Mutations in a minibinder against a pentatricopeptide repeat protein

The binder covered a mostly helical surface on a pentatricopeptide repeat-containing protein from rosids, where numerous glutamates lay among tyrosine, methionine and leucine side chains. It was 68 residues long and faced the target mainly with its second and third helices.

Target sequence: MKDRDVVSYSAMITALANHGKSEEAVHTFLKMKEEGIKPNQVTFIAVLNACSQGGLVEEGLKHFELMTQNFGIEPLLEHLTCMVDLLGKAGQLEKAYGVIMEYTNAVDGGVWGALLGACKVHGNAELGEIAARHLFEIELDDAGNYVILANIYASVGKWKDAERVRLMMRERIKRKTPGLSWISSLR

Starting binder sequence: SDDDEDAELDRRFAALAARTARLVAGASRSIRRRFRNLLRQLRAMPPSQRRIRLNVLQLFYDRVRRNQ

The two are predicted to dock like this:
Amino acid sequence: MKDRDVVSYSAMITALANHGKSEEAVHTFLKMKEEGIKPNQVTFIAVLNACSQGGLVEEGLKHFELMTQNFGIEPLLEHLTCMVDLLGKAGQLEKAYGVIMEYTNAVDGGVWGALLGACKVHGNAELGEIAARHLFEIELDDAGNYVILANIYASVGKWKDAERVRLMMRERIKRKTPGLSWISSLR
Amino acid sequence: SDDDEDAELDRRFAALAARTARLVAGASRSIRRRFRNLLRQLRAMPPSQRRIRLNVLQLFYDRVRRNQ
């Protein structure tokens, strides 16, 4: 009989995931539960990260629901990031967006950035624009998000939309650095 | 025509929203709160995103139903 606790199991799951053994990490999590050791927030970060690294989409969704429904654990930013990374890499962009929308108050610019990046990889301009527009409000000084969105539109042949986004970027830059002050309309 | 398609998407969204509301009425407080937050966000989406909002709501419905 070995005496194990939540900390040692969570560390084992993390280590297995980091060595590319994502299925073994999930198996270790199931063994932890069978031994009556109660998972916590850190445990779920470890197992969702393992699912994300291994591309285990259905397992990740299952364990996310287990965490929120059966264990009553409210997702942290780390859990949501893992889910968006997992679903985004798998090209399941509407599912990723749905997770964000359920937990809007818990996500940050990093999560919206992950969705935008996945939209670039998978050529999804519609969800890409949704993600970018949230980033425009959060990352006010970052022209990079406009460039990413314009490039997504160009990559799918939507040149009018790409130009529209470039005009939005130029308008934004003009407001920040005009020769006239931003209060010139008040004179 | 595009107007006919838009009207059909709006009808499907309203029907799905009503169906989802009935599904979550017997669900946990956490699921009901998630639905209200989601529905508020989807209703605020611009008309050009009718298909996206329908798909997102369908995915939520399917997930809740599967976990019943």

All structures and effects described here were predicted by a structural model and have not been verified by experiment. Each design added mutations to the running best, initially the starting binder, and was compared with it. Mutated residues belong to the binder, and the partners named for them belong to the target.

The first design combined N37L, Q41K and I52V. Asn37 had hydrogen-bonded to the backbone of Met101 and Glu102, Gln41 had rested against Met101, and Ile52 had contacted Tyr97, Glu126 and Leu127. In this model, the mutations appeared to leave the binder worse at binding the target. No reliable pose emerged, so the loss could not be traced to any one of them.

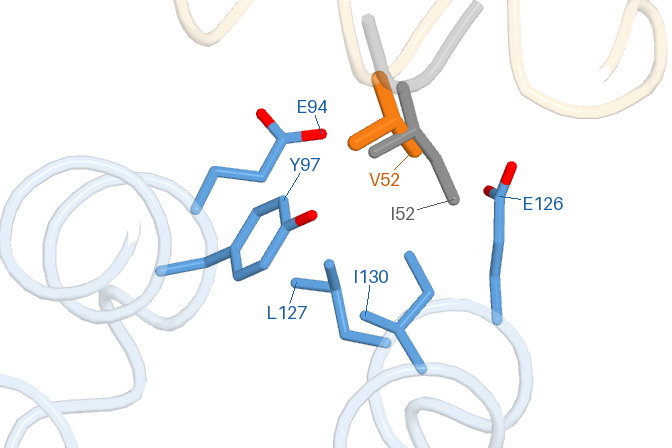
I52V near target Tyr97, Glu126 and Leu127, with the old side chain in gray, the new one in orange and target residues in blue. Dashes in these pictures mark polar contacts in a single prediction; the text counts only contacts that most of the models share.

The second design carried N37F, L38F and R63L. These replaced the backbone-binding Asn37, a leucine lying against Met101, and an arginine that formed salt bridges with Glu65 and Glu102. Following these mutations, the binder was predicted to bind much more weakly. Its placement was uncertain, but crowding by the new rings and the loss of a positive charge were both plausible causes.

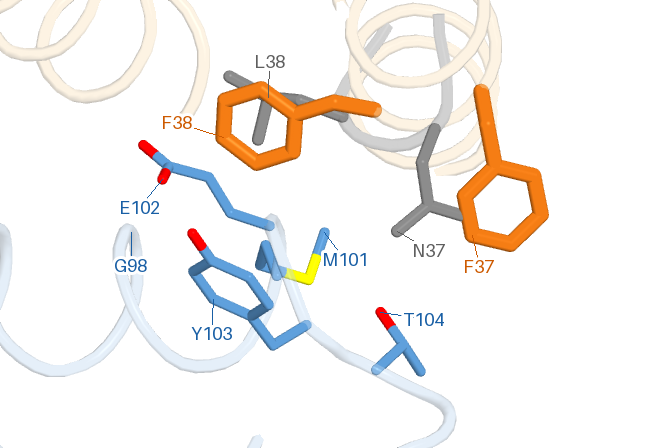
L38F and N37F, laid onto the earlier pose, near target Met101, Glu102 and Tyr103.

The third design introduced S28N, R34E and F60L. Ser28 had no steady partner, and Phe60 lay against Glu102. Arg34 formed salt bridges with Glu65 and Glu102 and both hydrogen-bonded to and leaned on Tyr103. Carrying these mutations, the binder was expected to attach far less firmly. The model could not place it with confidence. A glutamate at position 34 would probably be repelled by the target's glutamates, although the other mutations may have contributed.

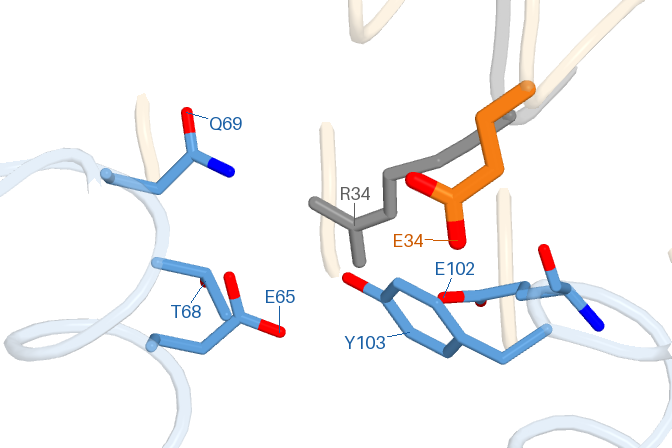
R34E, laid onto the earlier pose, near target Glu65, Glu102 and Tyr103.

The fourth design made only R34M, replacing the arginine that joined Glu65, Glu102 and Tyr103. In this model, the binder appeared much worse at binding the target, and no dependable pose was found. Methionine is long and flexible like arginine but uncharged, which suggested that this acidic site depended on arginine's charged, hydrogen-bonding tip.

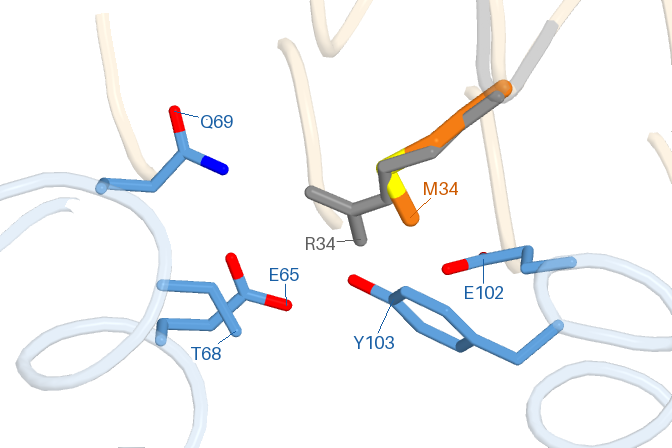
R34M, laid onto the earlier pose, near target Glu65, Glu102 and Tyr103.

The fifth design, R33L, changed the neighboring arginine, which formed a salt bridge with Glu74 in a target loop. Following this mutation, predicted binding was weaker. The pose was again unresolved. Leucine cannot pair with a carboxylate, so the missing salt bridge was the likely cause.

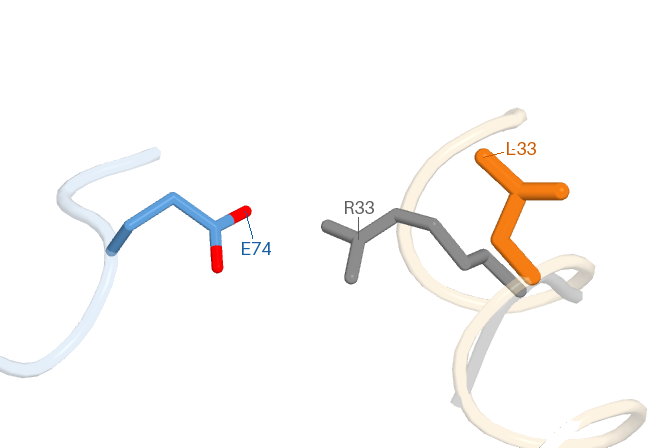
R33L beside target Glu74.

The sixth design paired M45L with L59V. Met45 had touched Tyr97, and Leu59 had lain against Glu94 and Lys95. Carrying both mutations, the binder was expected to attach less firmly. Leu45 still met Tyr97, but Val59 reached only Lys95, and the binder's Arg63 no longer nestled against Glu65. Valine may have been too short for its site, though its effect was not isolated.

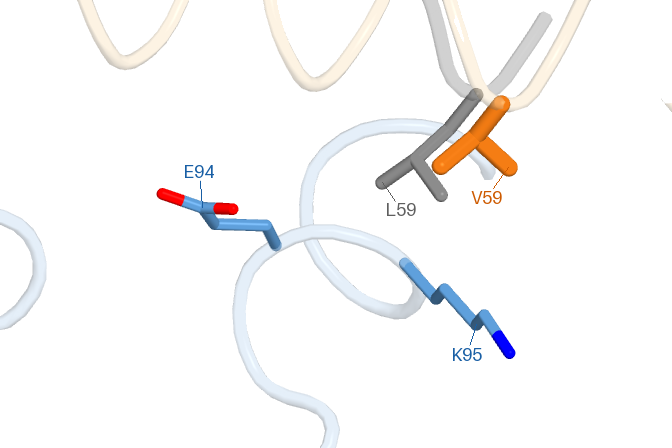
L59V beside target Glu94 and Lys95.

The seventh design made the single mutation L59F, replacing the same leucine next to Glu94 and Lys95. In this model, it appeared to leave the binder far better at binding the target, and the design became the running best. Phe59 kept the Lys95 contact and reached Leu61, probably because the larger ring filled a nonpolar space that leucine could not. Elsewhere, binder Ser30 gained a hydrogen bond to Glu74, and binder Gln41 gained hydrogen bonds to Thr104 and the Met101 backbone.

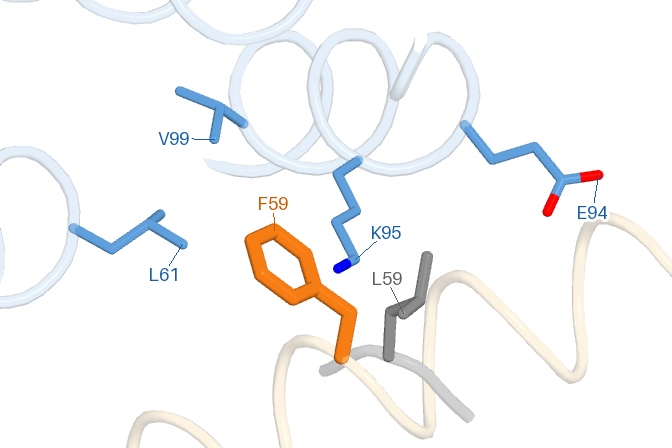
L59F among target Leu61, Glu94, Lys95 and Val99.

The eighth design added L42V, F60R and N67T. In the running best, Leu42 contacted Met101, Phe60 contacted Glu102, and Asn67 hydrogen-bonded to Gln69 and Asn70. Following these mutations, the binder was predicted to bind much more weakly. Val42 only grazed Met101, and Thr67 kept Gln69 but lost Asn70. Arg60 formed a salt bridge with Glu102, and binder Arg34 gained one with Glu74. The added charge pairs apparently could not offset the lost contacts or the removal of the aromatic ring.

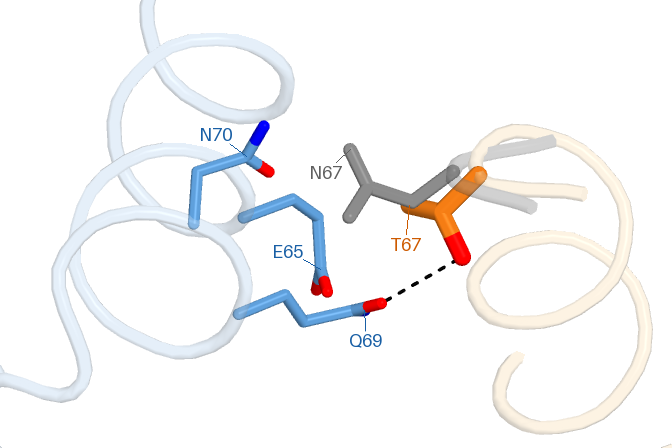
N67T near target Glu65, Gln69 and Asn70.

The ninth design combined Q41N, I52L and N67L. Gln41 had hydrogen-bonded to Thr104 and the Met101 backbone, Ile52 had touched Glu94, Tyr97, Glu126 and Leu127, and Asn67 had bonded to Gln69 and Asn70. Carrying these mutations, the binder was expected to attach more firmly, and all three were carried forward. Asn41 preserved the glutamine's contacts, Leu52 kept all but Glu126, and Leu67 settled against Glu65. Binder Ser28 gained a hydrogen bond to Gln69, while binder Leu42 lost touch with Met101. A shorter amide making the same bonds may have helped, as may the leucines' fit, but none could be credited alone.

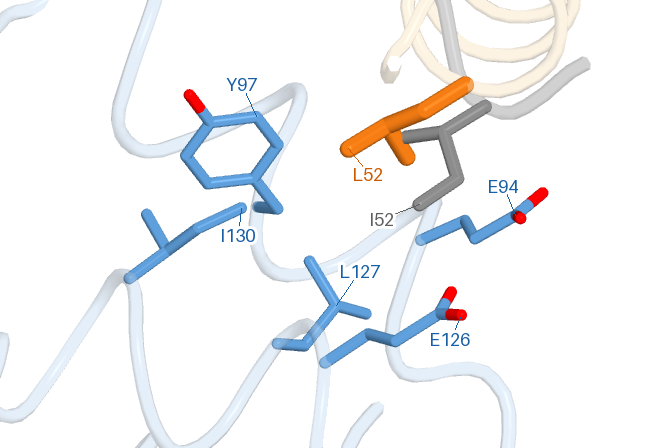
I52L near target Glu94, Tyr97, Glu126 and Leu127.

The tenth design introduced R34T and Q49N. Arg34 still engaged Glu65, Glu102 and Tyr103, whereas Gln49 merely brushed Ile130. In this model, the pair appeared to leave the binder worse at binding the target. Thr34 retained only a contact with Glu102, and binder Ser28 lost its bond to Gln69. Asn49 hydrogen-bonded to Glu126, which binder Leu52 now also touched. These gains probably did not make up for the arginine's salt bridges, in keeping with the earlier replacements at position 34.

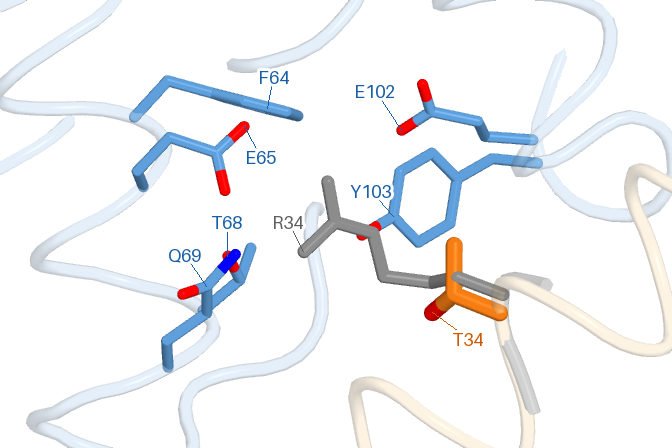
R34T near target Glu65, Glu102 and Tyr103.

The eleventh design, S30Y, replaced a serine that now made only glancing contact with Thr68, Gln69 and Glu74. Following this mutation, the binder was predicted to bind more weakly. Tyr30 lay against Gly72 and Glu74, so the added contacts did not explain the result.

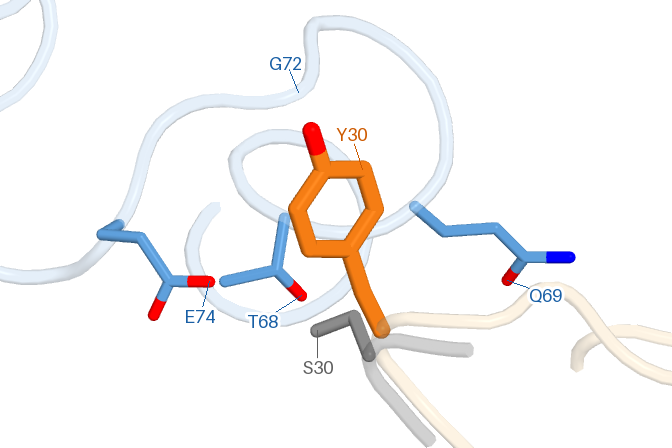
S30Y near target Gln69, Gly72 and Glu74.

The twelfth design carried N41D, F59I and L67A. Asn41 had bonded to Thr104 and the Met101 backbone, Phe59 had contacted Leu61 and Lys95, and Leu67 had lain against Glu65. With these mutations, the binder was expected to attach far less firmly. Asp41 lost the hydrogen bonds, Ile59 met Glu94 and Lys95 but missed Leu61, and Ala67 scarcely reached Gln69. Among other shifts, binder Arg34 lost its salt bridge with Glu65. Each mutation could have contributed, since aspartate lacks asparagine's hydrogen-bond donor and the other replacements offered less nonpolar surface.

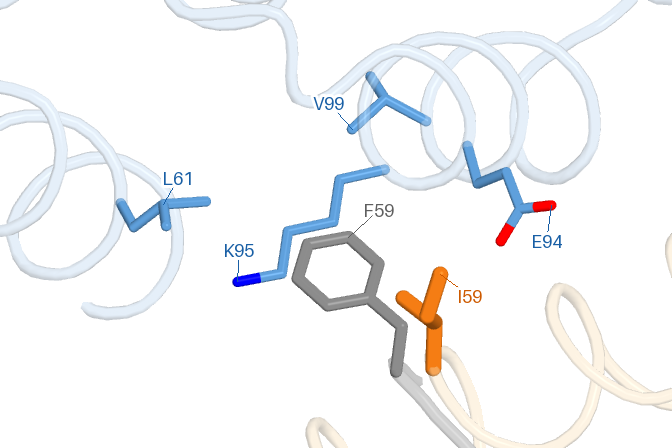
F59I among target Leu61, Glu94, Lys95 and Val99.

The thirteenth design, I31S, replaced an isoleucine resting against Gln69. In this model, the binder appeared about as good at binding the target as before, and the mutation was not kept. Ser31 hydrogen-bonded to Gln69, suggesting an even trade of nonpolar contact for a polar one.

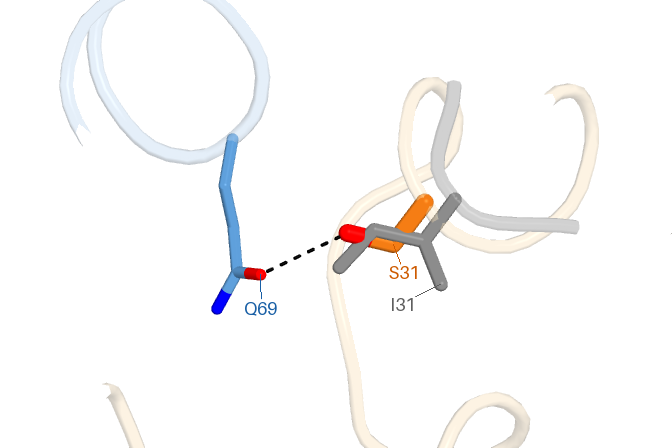
I31S beside target Gln69.

The fourteenth design paired A17T with N37V. Ala17, in the first helix, had no steady partner, and Asn37 hydrogen-bonded to the backbone of Met101 and Glu102. Following these mutations, the binder was predicted to bind more strongly, and the design became the running best. Thr17 remained out of steady contact, while Val37 gave up the hydrogen bonds and sat against Glu102. A compact nonpolar side chain may have suited this site better than the bulkier leucine and phenylalanine tried earlier, although none was tested alone and an indirect effect of Thr17 remained possible.

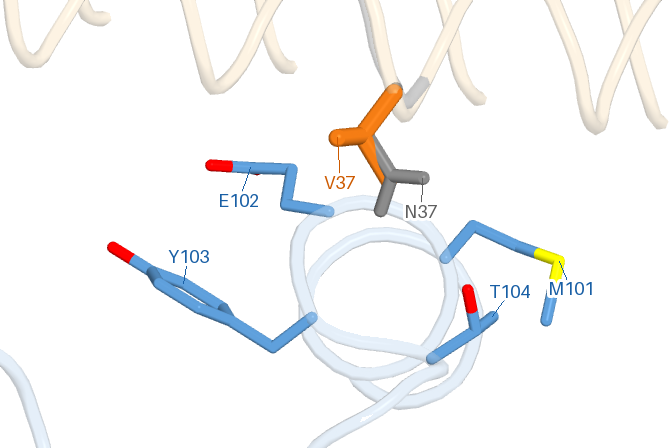
N37V near target Met101, Glu102 and Tyr103.

The fifteenth design combined E5R, M45V and Q49R. Glu5 had no steady partner, Met45 lightly touched Tyr97, and Gln49 lay against Ile130. Carrying these mutations, the binder was expected to attach with roughly equal firmness, and they were not kept. Arg5 found no partner, and Val45 still only skimmed Tyr97. Arg49 kept Ile130 and formed a salt bridge with Glu126, and binder Val56 gained contact with Tyr97. The new salt bridge may have added little because charge pairs at an interface's edge compete with water.

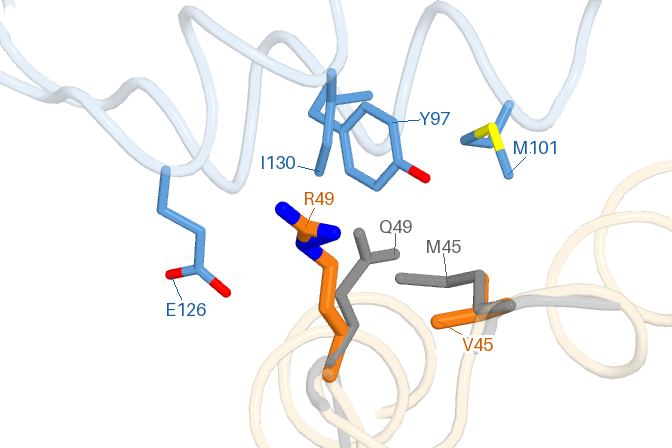
Q49R and M45V near target Tyr97, Glu126 and Ile130.

The best design overall was the fourteenth, which carried A17T, N37V, Q41N, I52L, L59F and N67L. It had a confidently modelled interface and was predicted to bind far better than the starting binder.

Final binder sequence: SDDDEDAELDRRFAALTARTARLVAGASRSIRRRFRVLLRNLRAMPPSQRRLRLNVLQFFYDRVRRLQ

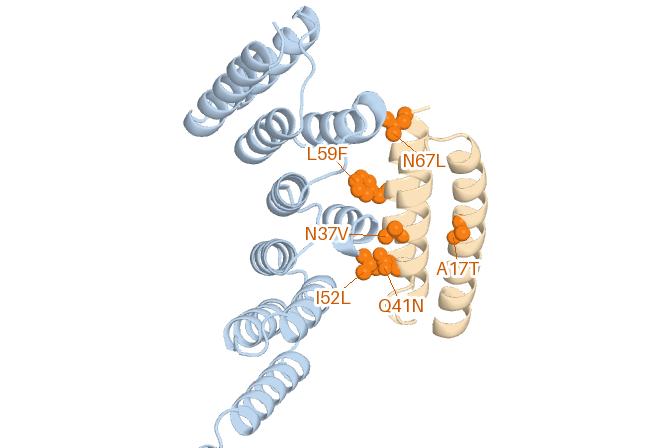
The final complex, with the target in pale blue, the binder in pale orange and side chains that differ from the start as orange spheres.

Overall, the predictions favored positive charge facing the target's glutamates and an aromatic ring reaching its Leu61. Single mutations gave the clearest support, for binder Arg34 against Glu65, Glu102 and Tyr103, Arg33 against Glu74, and Phe59 against Leu61 and Lys95. Binder Arg63 and Arg66 supplied further salt bridges, though neither was tested alone. Combined mutations gave more tentative support to a compact nonpolar residue at binder position 37, a neutral amide at 41 for Met101 and Thr104, leucines at 52 and 67, and retaining Phe60. Position 31 tolerated isoleucine or serine. The predictions argued against neutral or acidic replacements for Arg34, leucine at 33 and tyrosine at 30, and less certainly against valine or isoleucine at 59 and charge at 41. Designs with new salt bridges from positions 49 or 60 brought no predicted gain, so the model favored keeping the established arginines and fitting nonpolar side chains closely around them.